# Side-chain swaps in a minibinder against a Bacteroidota cupin domain-containing protein

The target is a cupin domain-containing protein from Bacteroidota.

Target sequence: MRCSFIHHGFCSHYVLCLYVTFEPGARSHWHSHPGGQMLLAIGGIGYYQERGKSIQILQKGDVVKCPPNVPHWHGASPAVAFMQVVITPNTATGRVTWMKPVTDMECANVKK

Starting binder sequence: PPIDPRKLGRVVRDVVEEAKILAEEVEFEEVRVREEGDYVVIQVPVGKEGRVHVTWYVPKTFLQ

Co-folded model of the target and the binder:
Amino acid sequence: MRCSFIHHGFCSHYVLCLYVTFEPGARSHWHSHPGGQMLLAIGGIGYYQERGKSIQILQKGDVVKCPPNVPHWHGASPAVAFMQVVITPNTATGRVTWMKPVTDMECANVKK
Amino acid sequence: PPIDPRKLGRVVRDVVEEAKILAEEVEFEEVRVREEGDYVVIQVPVGKEGRVHVTWYVPKTFLQ
């Protein structure tokens, strides 16, 4: 379903709001969204990284807004699952661009 | 009123497309659809060994 106008709440037809659960150690591939993306951490311990930045640790209540076309990944910490709500606005502007998988080495750079 | 299969089909398609954002491959035989109270629950296991789960809770009123 597509919404050409925001009036009367029709814009919600272009916004996907999904629950995503990562088992411990599970993670997405590197990817980007032409319309941007928002992540709301709702439980557990998650990792989020934009290309060129350090990994952010996410816990319940944390919100991330990924700008349009910025490569990123997200997933669970090695020992604790991660639950998030993903909000993908303005899907009419294009499809997600998938990139390479996140390596174990890249994920381990969060360790302290 | 009963769930409209055309509306359900569109919603399932949207969930699968979003799940592909998290992984390269999603097979339709792995998509799970069930009713829970006033909601239809659509769940797609994705990624290596299906360890990432994408779930959408859709009010039945959206599908009727």

Every structure and effect described here comes from computation, and none is measured.

## Trp18, Ser21 and Asp52 swaps

With tryptophan in place of Glu18 and serine in place of Ile21 in the binder's helix, plus aspartate in place of Val52 in its third strand, the first design is predicted to bind worse. Neither it nor the starting binder docks reliably, so contacts cannot explain the difference. The starting binder remains the parent sequence, the best so far and the basis for the next swaps.

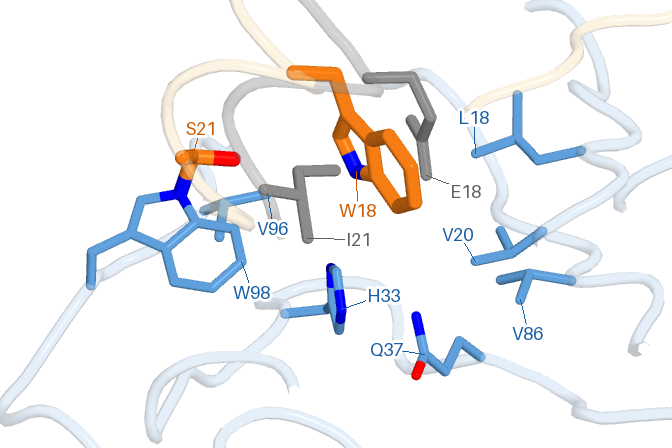
Trp18 and Ser21 near the target's Leu18, Val20, Val96 and Trp98, with old side chains gray, new ones orange and target residues blue. Dashes in these pictures mark polar contacts in a single prediction; the text counts only contacts that most of the models share.

## Ile20, Val21 and Tyr51 swaps

Isoleucine in place of Lys20 and valine in place of Ile21, both helical, with tyrosine in place of Arg51 in a loop, are together predicted to be harmful. The binder's placement is still uncertain, leaving no structural explanation, and the swaps are dropped.

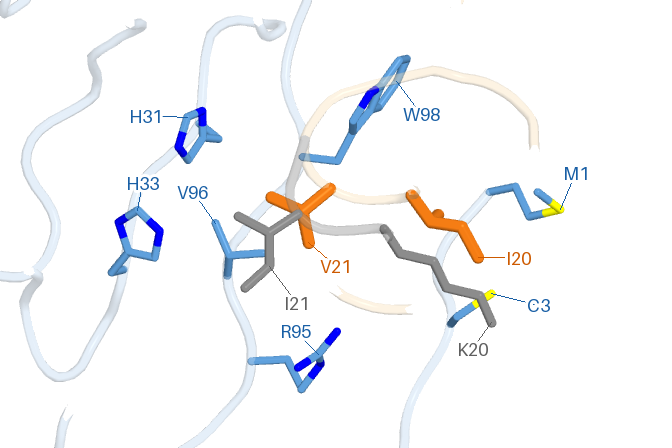
Ile20 and Val21 with the target's His31, Arg95, Val96 and Trp98.

## Met24 and Asn51 swaps

Two loop swaps, methionine in place of Glu24 and asparagine in place of Arg51, are predicted to be harmless but bring no clear gain. Removing these charges yields no dependable binding mode, and the parent sequence stands.

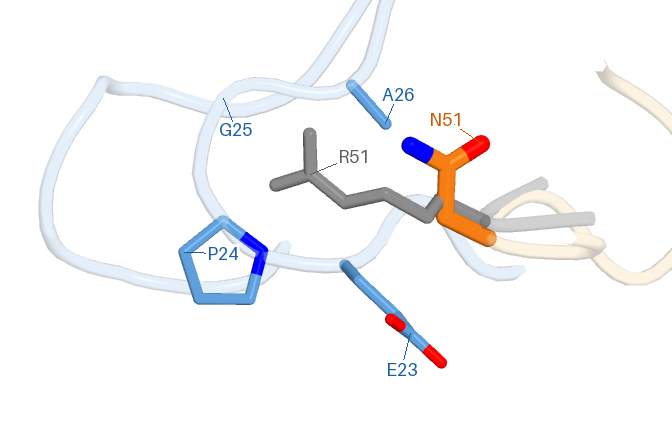
Asn51 beside target residues Glu23 to Ala26.

## Lys50 and Met56 swaps

A design with lysine in place of Gly50, in a loop, and methionine in place of Trp56, in the third strand, is predicted to bind far better. The binder now has a defined position, with Met56 against the target's Leu16 and Leu18, while Lys50 only grazes the target's Glu23. Flexible methionine may fit these leucines better than a rigid indole, although neither swap is tested alone. This becomes the parent sequence.

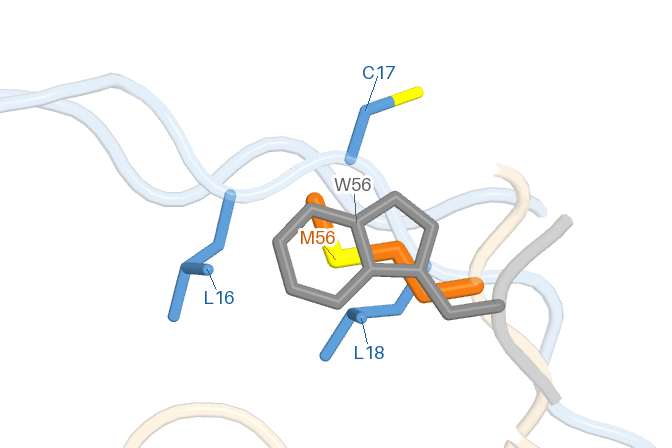
Met56 with the target's Leu16, Cys17 and Leu18.

## Lys30 swap

Lysine in place of Glu30, in the first strand, is predicted to be very helpful. Neither residue makes lasting contact with the target, so the charge reversal presumably acts indirectly. The binder's Asp14 gains a salt bridge to the target's Arg95, and a backbone hydrogen bond to the target's His29 passes from binder Leu22 to Ile21. Binder Arg51 loses its salt bridge to target Glu23. Lys30 joins the parent sequence.

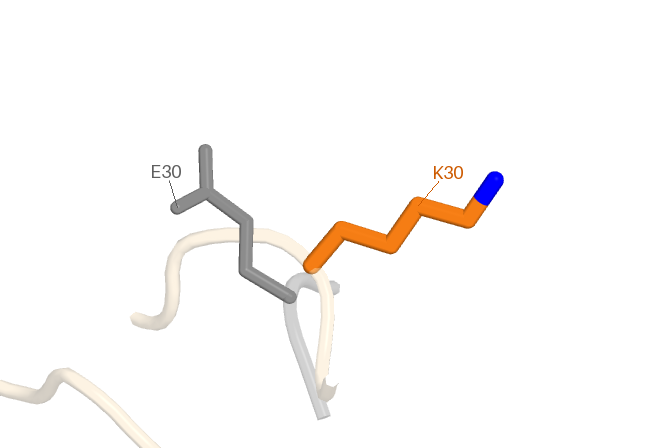
Lys30 replacing glutamate, with no target residue near enough to draw.

## Phe22, His51 and Ile62 swaps

Combining phenylalanine in place of Leu22 in the helix with histidine in place of Arg51 and isoleucine in place of Phe62 in loops is predicted to be harmful. The larger residue 22 keeps the target's Val20 and Phe22 and also reaches its Ser28 and His74. His51 adds a hydrogen bond to target Glu23, and position 62 stays out of contact. However, binder Ile21 leaves target Val96 and binder Glu24 stops packing against target Arg27, suggesting that the ring displaces its neighbors. The design is discarded.

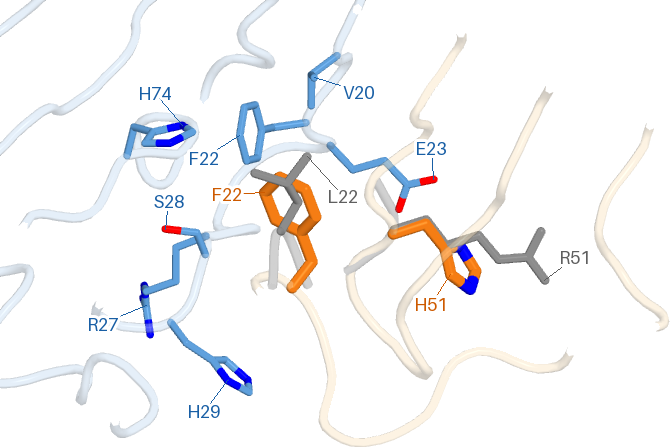
Phe22 and His51 with the target's Val20, Phe22, Glu23, Ser28 and His74.

## Met29 swap

Methionine in place of Glu29, in the first strand, gives a design predicted to bind much worse. The position has no persistent target contact in either form, but the salt bridge from binder Asp14 to target Arg95 disappears. That loss may contribute, though its link to the swap is unclear. Glu29 stays.

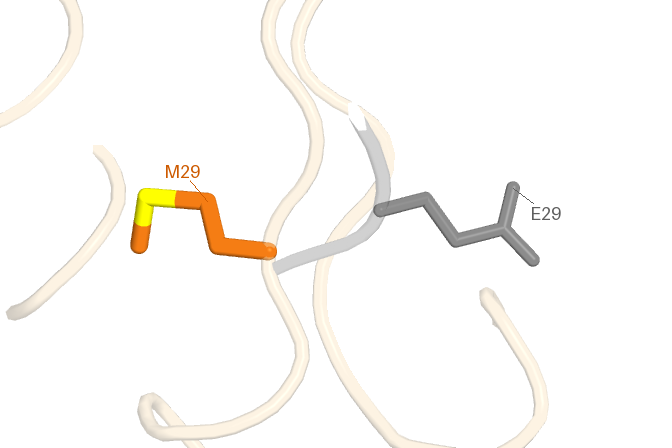
Met29, with the old binder overlaid on the new pose and no target residue within drawing range.

## Tyr14 and Tyr24 swaps

Tyrosine in place of both Asp14, in the helix, and Glu24, in the following loop, is predicted to be very harmful. In the parent sequence these carboxylates pair with the target's Arg95 and Arg27, respectively. Neutral, bulky tyrosines can form neither salt bridge, which may be why the binder no longer docks convincingly. Both acids are retained.

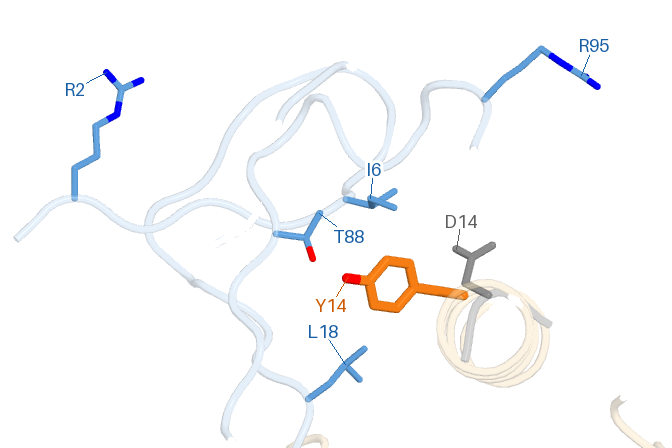
Tyr14 with the target's Leu18, Thr88 and Arg95.

## Val21 and Ser49 swaps

The binder is predicted to bind far worse with valine in place of Ile21 and serine in place of Glu49, a loop residue. Ile21 lies against the target's His31, Val96 and Trp98, whereas valine, one carbon smaller, misses Trp98. Ser49 gives up only a marginal contact with target Glu23. Binder Glu24 also loses its salt bridge to target Arg27, so poorer packing may be only part of the cause. Neither swap is kept.

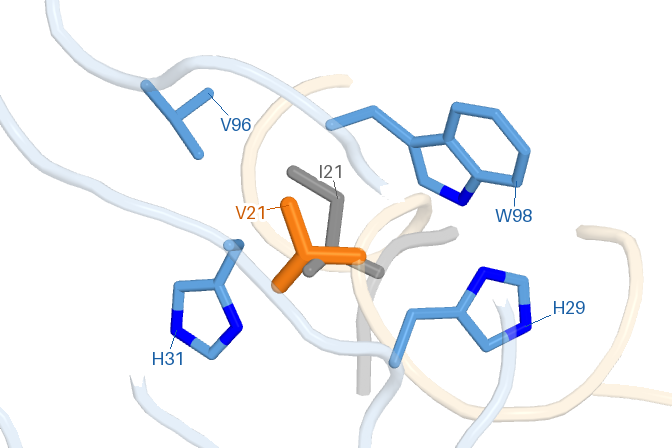
Val21 among the target's His29, His31, Val96 and Trp98.

## Lys51 and Gln57 swaps

Lysine in place of Arg51, with glutamine in place of Tyr57 in the third strand, is predicted to be strongly harmful. Lys51 preserves the charge and the backbone pairing with target Glu23 but loses another hydrogen bond to it. Gln57 abandons the target's Tyr19, where an aromatic ring probably offers a better packing surface. Binder Ile21 also loses target Trp98. The parent sequence is unchanged.

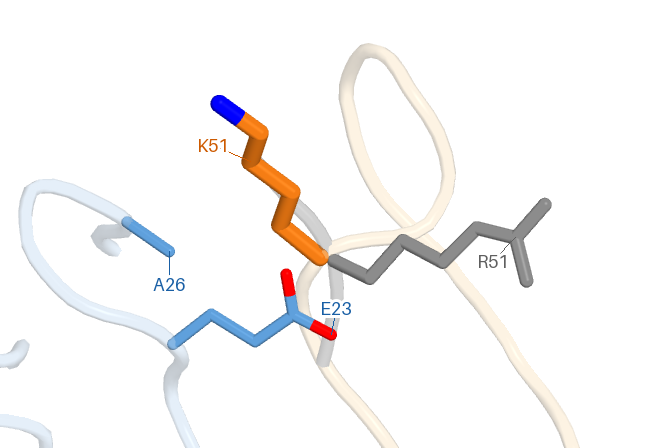
Lys51 with the target's Glu23 and Ala26.

## Arg24 and Leu62 swaps

With arginine in place of Glu24 and leucine in place of Phe62, the design is predicted to bind much worse. Glu24 pairs with the target's Arg27, which a positive side chain would be expected to repel. Arg24 instead rests on target Trp98, and the binder shifts, taking its Ile21 off that ring. Position 62 has no regular contact either way, making the charge reversal the likelier cause. Both swaps are rejected.

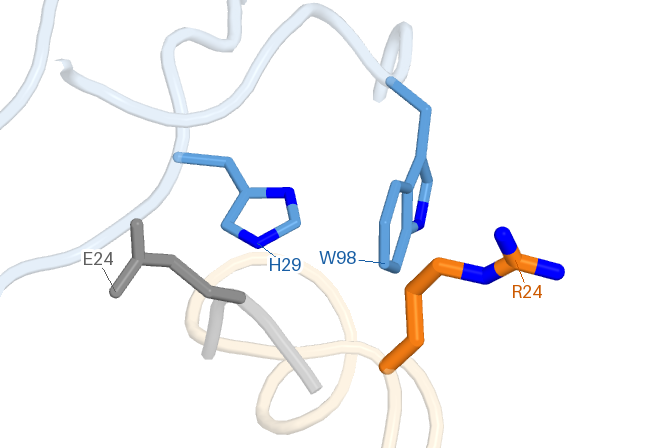
Arg24 with the target's His29 and Trp98, the old binder overlaid on the new pose.

## Gln22 and Gln24 swaps

Glutamine in place of both Leu22 and Glu24 is predicted to be harmful. Gln22 hydrogen-bonds to the target's His74 and still meets its Phe22, but loses the nonpolar contact with its Val20. Gln24 trades the salt bridge to target Arg27 for hydrogen bonds and removes a like-charge encounter with target Asp104. The new polar contacts apparently do not repay the losses, and the design is set aside.

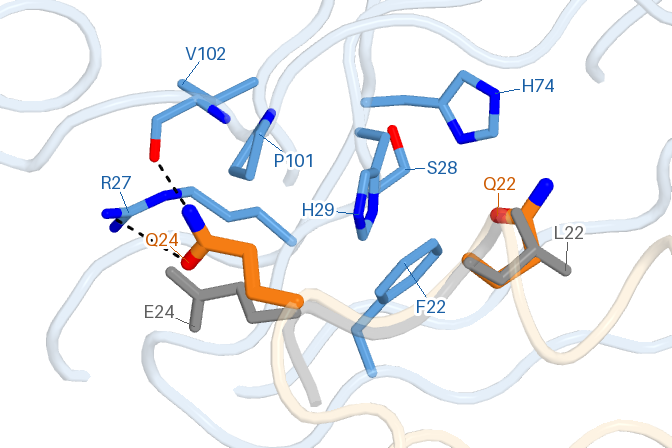
Gln22 and Gln24 with the target's Phe22, Arg27, His74 and Val102.

## Asn4 swap

Asparagine in place of Asp4, in the loop before the helix, is predicted to do considerable harm. Neither side chain consistently touches the target, yet binder Glu24 loses its salt bridge to target Arg27. Aspartate often stabilizes the start of a helix, but the contacts do not establish a cause. Asp4 remains.

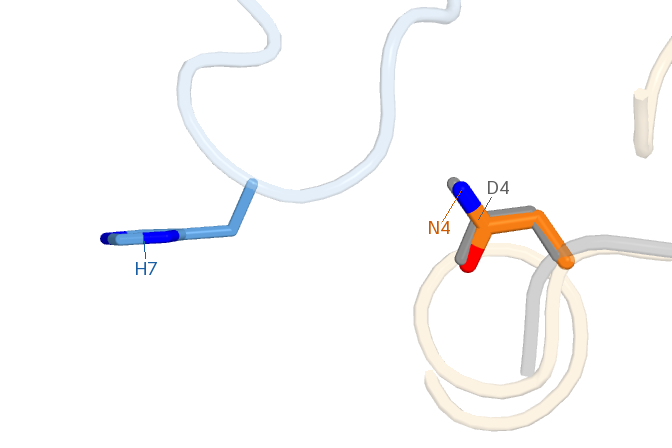
Asn4 and the target's His7, with the old binder overlaid on the new pose.

## Tyr21, Asp49 and Tyr62 swaps

A design carrying tyrosine in place of Ile21, aspartate in place of Glu49 and tyrosine in place of Phe62 is predicted to bind far worse. Tyr21 packs against the target's Arg95 and Val96, giving up its His31, Trp98 and the backbone bond to its His29. Asp49 loses a faint contact with target Glu23, and Tyr62 merely brushes target Ile6. The binder moves, breaking the bridge from its Asp14 to target Arg95, perhaps because tyrosine is too large for isoleucine's site. Nothing is carried forward.

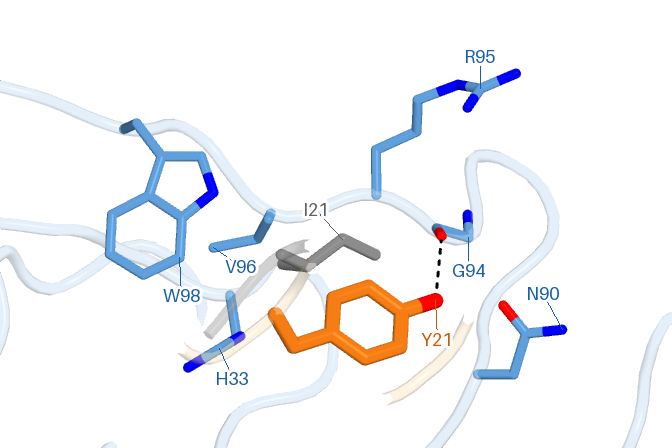
Tyr21 with the target's Arg95, Val96 and Trp98, the old binder overlaid on the new pose.

## Tyr28 swap

For tyrosine in place of Phe28, in a loop, the predicted effect is harmful. Neither ring holds a target contact, but the binder repositions, its Asp14 losing target Arg95 and its Ile21 losing the backbone bond to target His29. The added hydroxyl may disturb the binder's own packing, so that the harm is indirect. Phe28 stays.

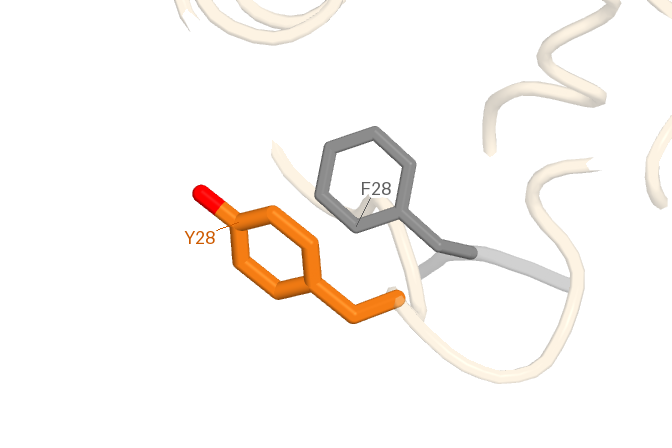
Tyr28, with the old binder overlaid on the new pose and no target residue close enough to show.

## Ile20, Val45 and Ser61 swaps

Isoleucine in place of Lys20 in the helix, valine in place of Pro45 in the second strand and serine in place of Thr61 in a loop are together predicted to be helpful. Residue 20 only skims target His29 before and after, and the others make no lasting target contact. Elsewhere, binder Glu18 gains a salt bridge to target Arg95, while binder Asp14 adds a backbone hydrogen bond to that arginine and packs against target Leu16. Valine suits a strand better than proline, but no single swap can be credited. All three enter the parent sequence.

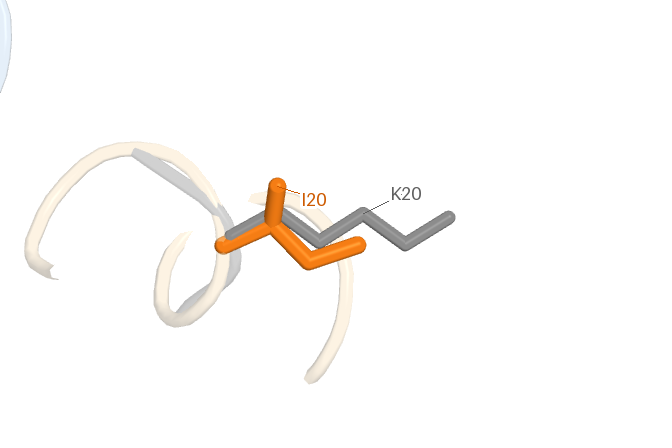
Ile20 replacing lysine, with no target residue near enough to appear.

## His50 and Pro51 swaps

With histidine in place of Lys50 and proline in place of Arg51, the binder is predicted to bind worse. His50 keeps lysine's packing against the target's Gly25 and Ala26 and adds a hydrogen bond to the backbone of its Pro24. Pro51 retains one backbone bond to target Glu23 but, lacking both charge and an amide hydrogen, loses a second bond and the salt bridge present in the current parent sequence. These losses plausibly outweigh the gain, and the swaps are dropped.

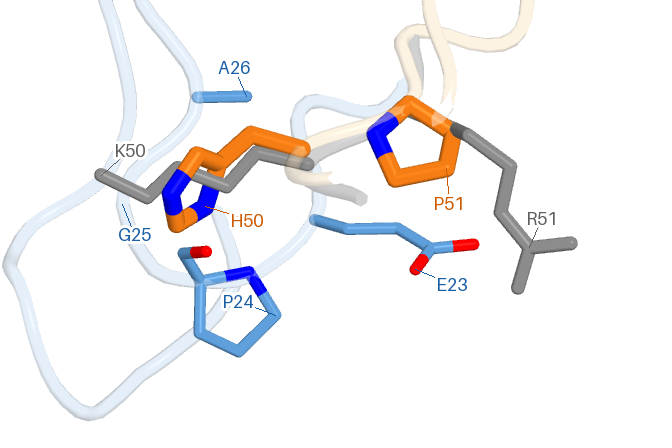
His50 and Pro51 beside target residues Glu23 to Ala26.

## What the predictions favor

The best design carries Ile20, Lys30, Val45, Lys50, Met56 and Ser61. It has a confidently modelled interface and is predicted to bind far better than the starting binder.

Final binder sequence: PPIDPRKLGRVVRDVVEEAIILAEEVEFEKVRVREEGDYVVIQVVVGKEKRVHVTMYVPKSFLQ

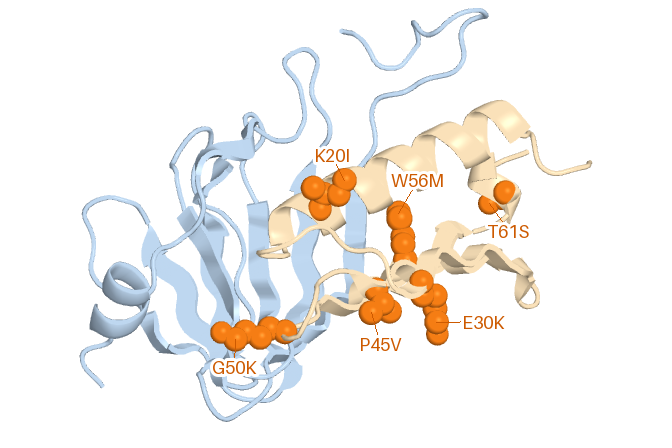
The final complex, with the target pale blue, the binder pale orange and side chains that differ from the start as orange spheres.

The predictions favor a binder strand that pairs with the target's backbone, joining binder Arg51, His53 and Thr55 to target Glu23, Thr21 and Tyr19. Nonpolar side chains of moderate size at binder positions 15, 22, 52, 54 and 56 cover the target's Leu16, Leu18, Val20 and Phe22. Isoleucine at binder position 21 reaches the target's His31, Val96 and Trp98, and an aromatic residue at 57 meets its Tyr19.

Around this core, the favored charges complement the target's: acids at binder positions 14, 17 and 18 for Arg95, glutamate at 24 for Arg27, and arginine at 51 for Glu23.

The predictions argue against smaller or larger residues at binder position 21, aromatic or polar ones at 22, and removing the paired charges, though this evidence comes from combined swaps. Single swaps show that positions without target contacts also matter, favoring Asp4, Phe28, Glu29 and Lys30 in the binder.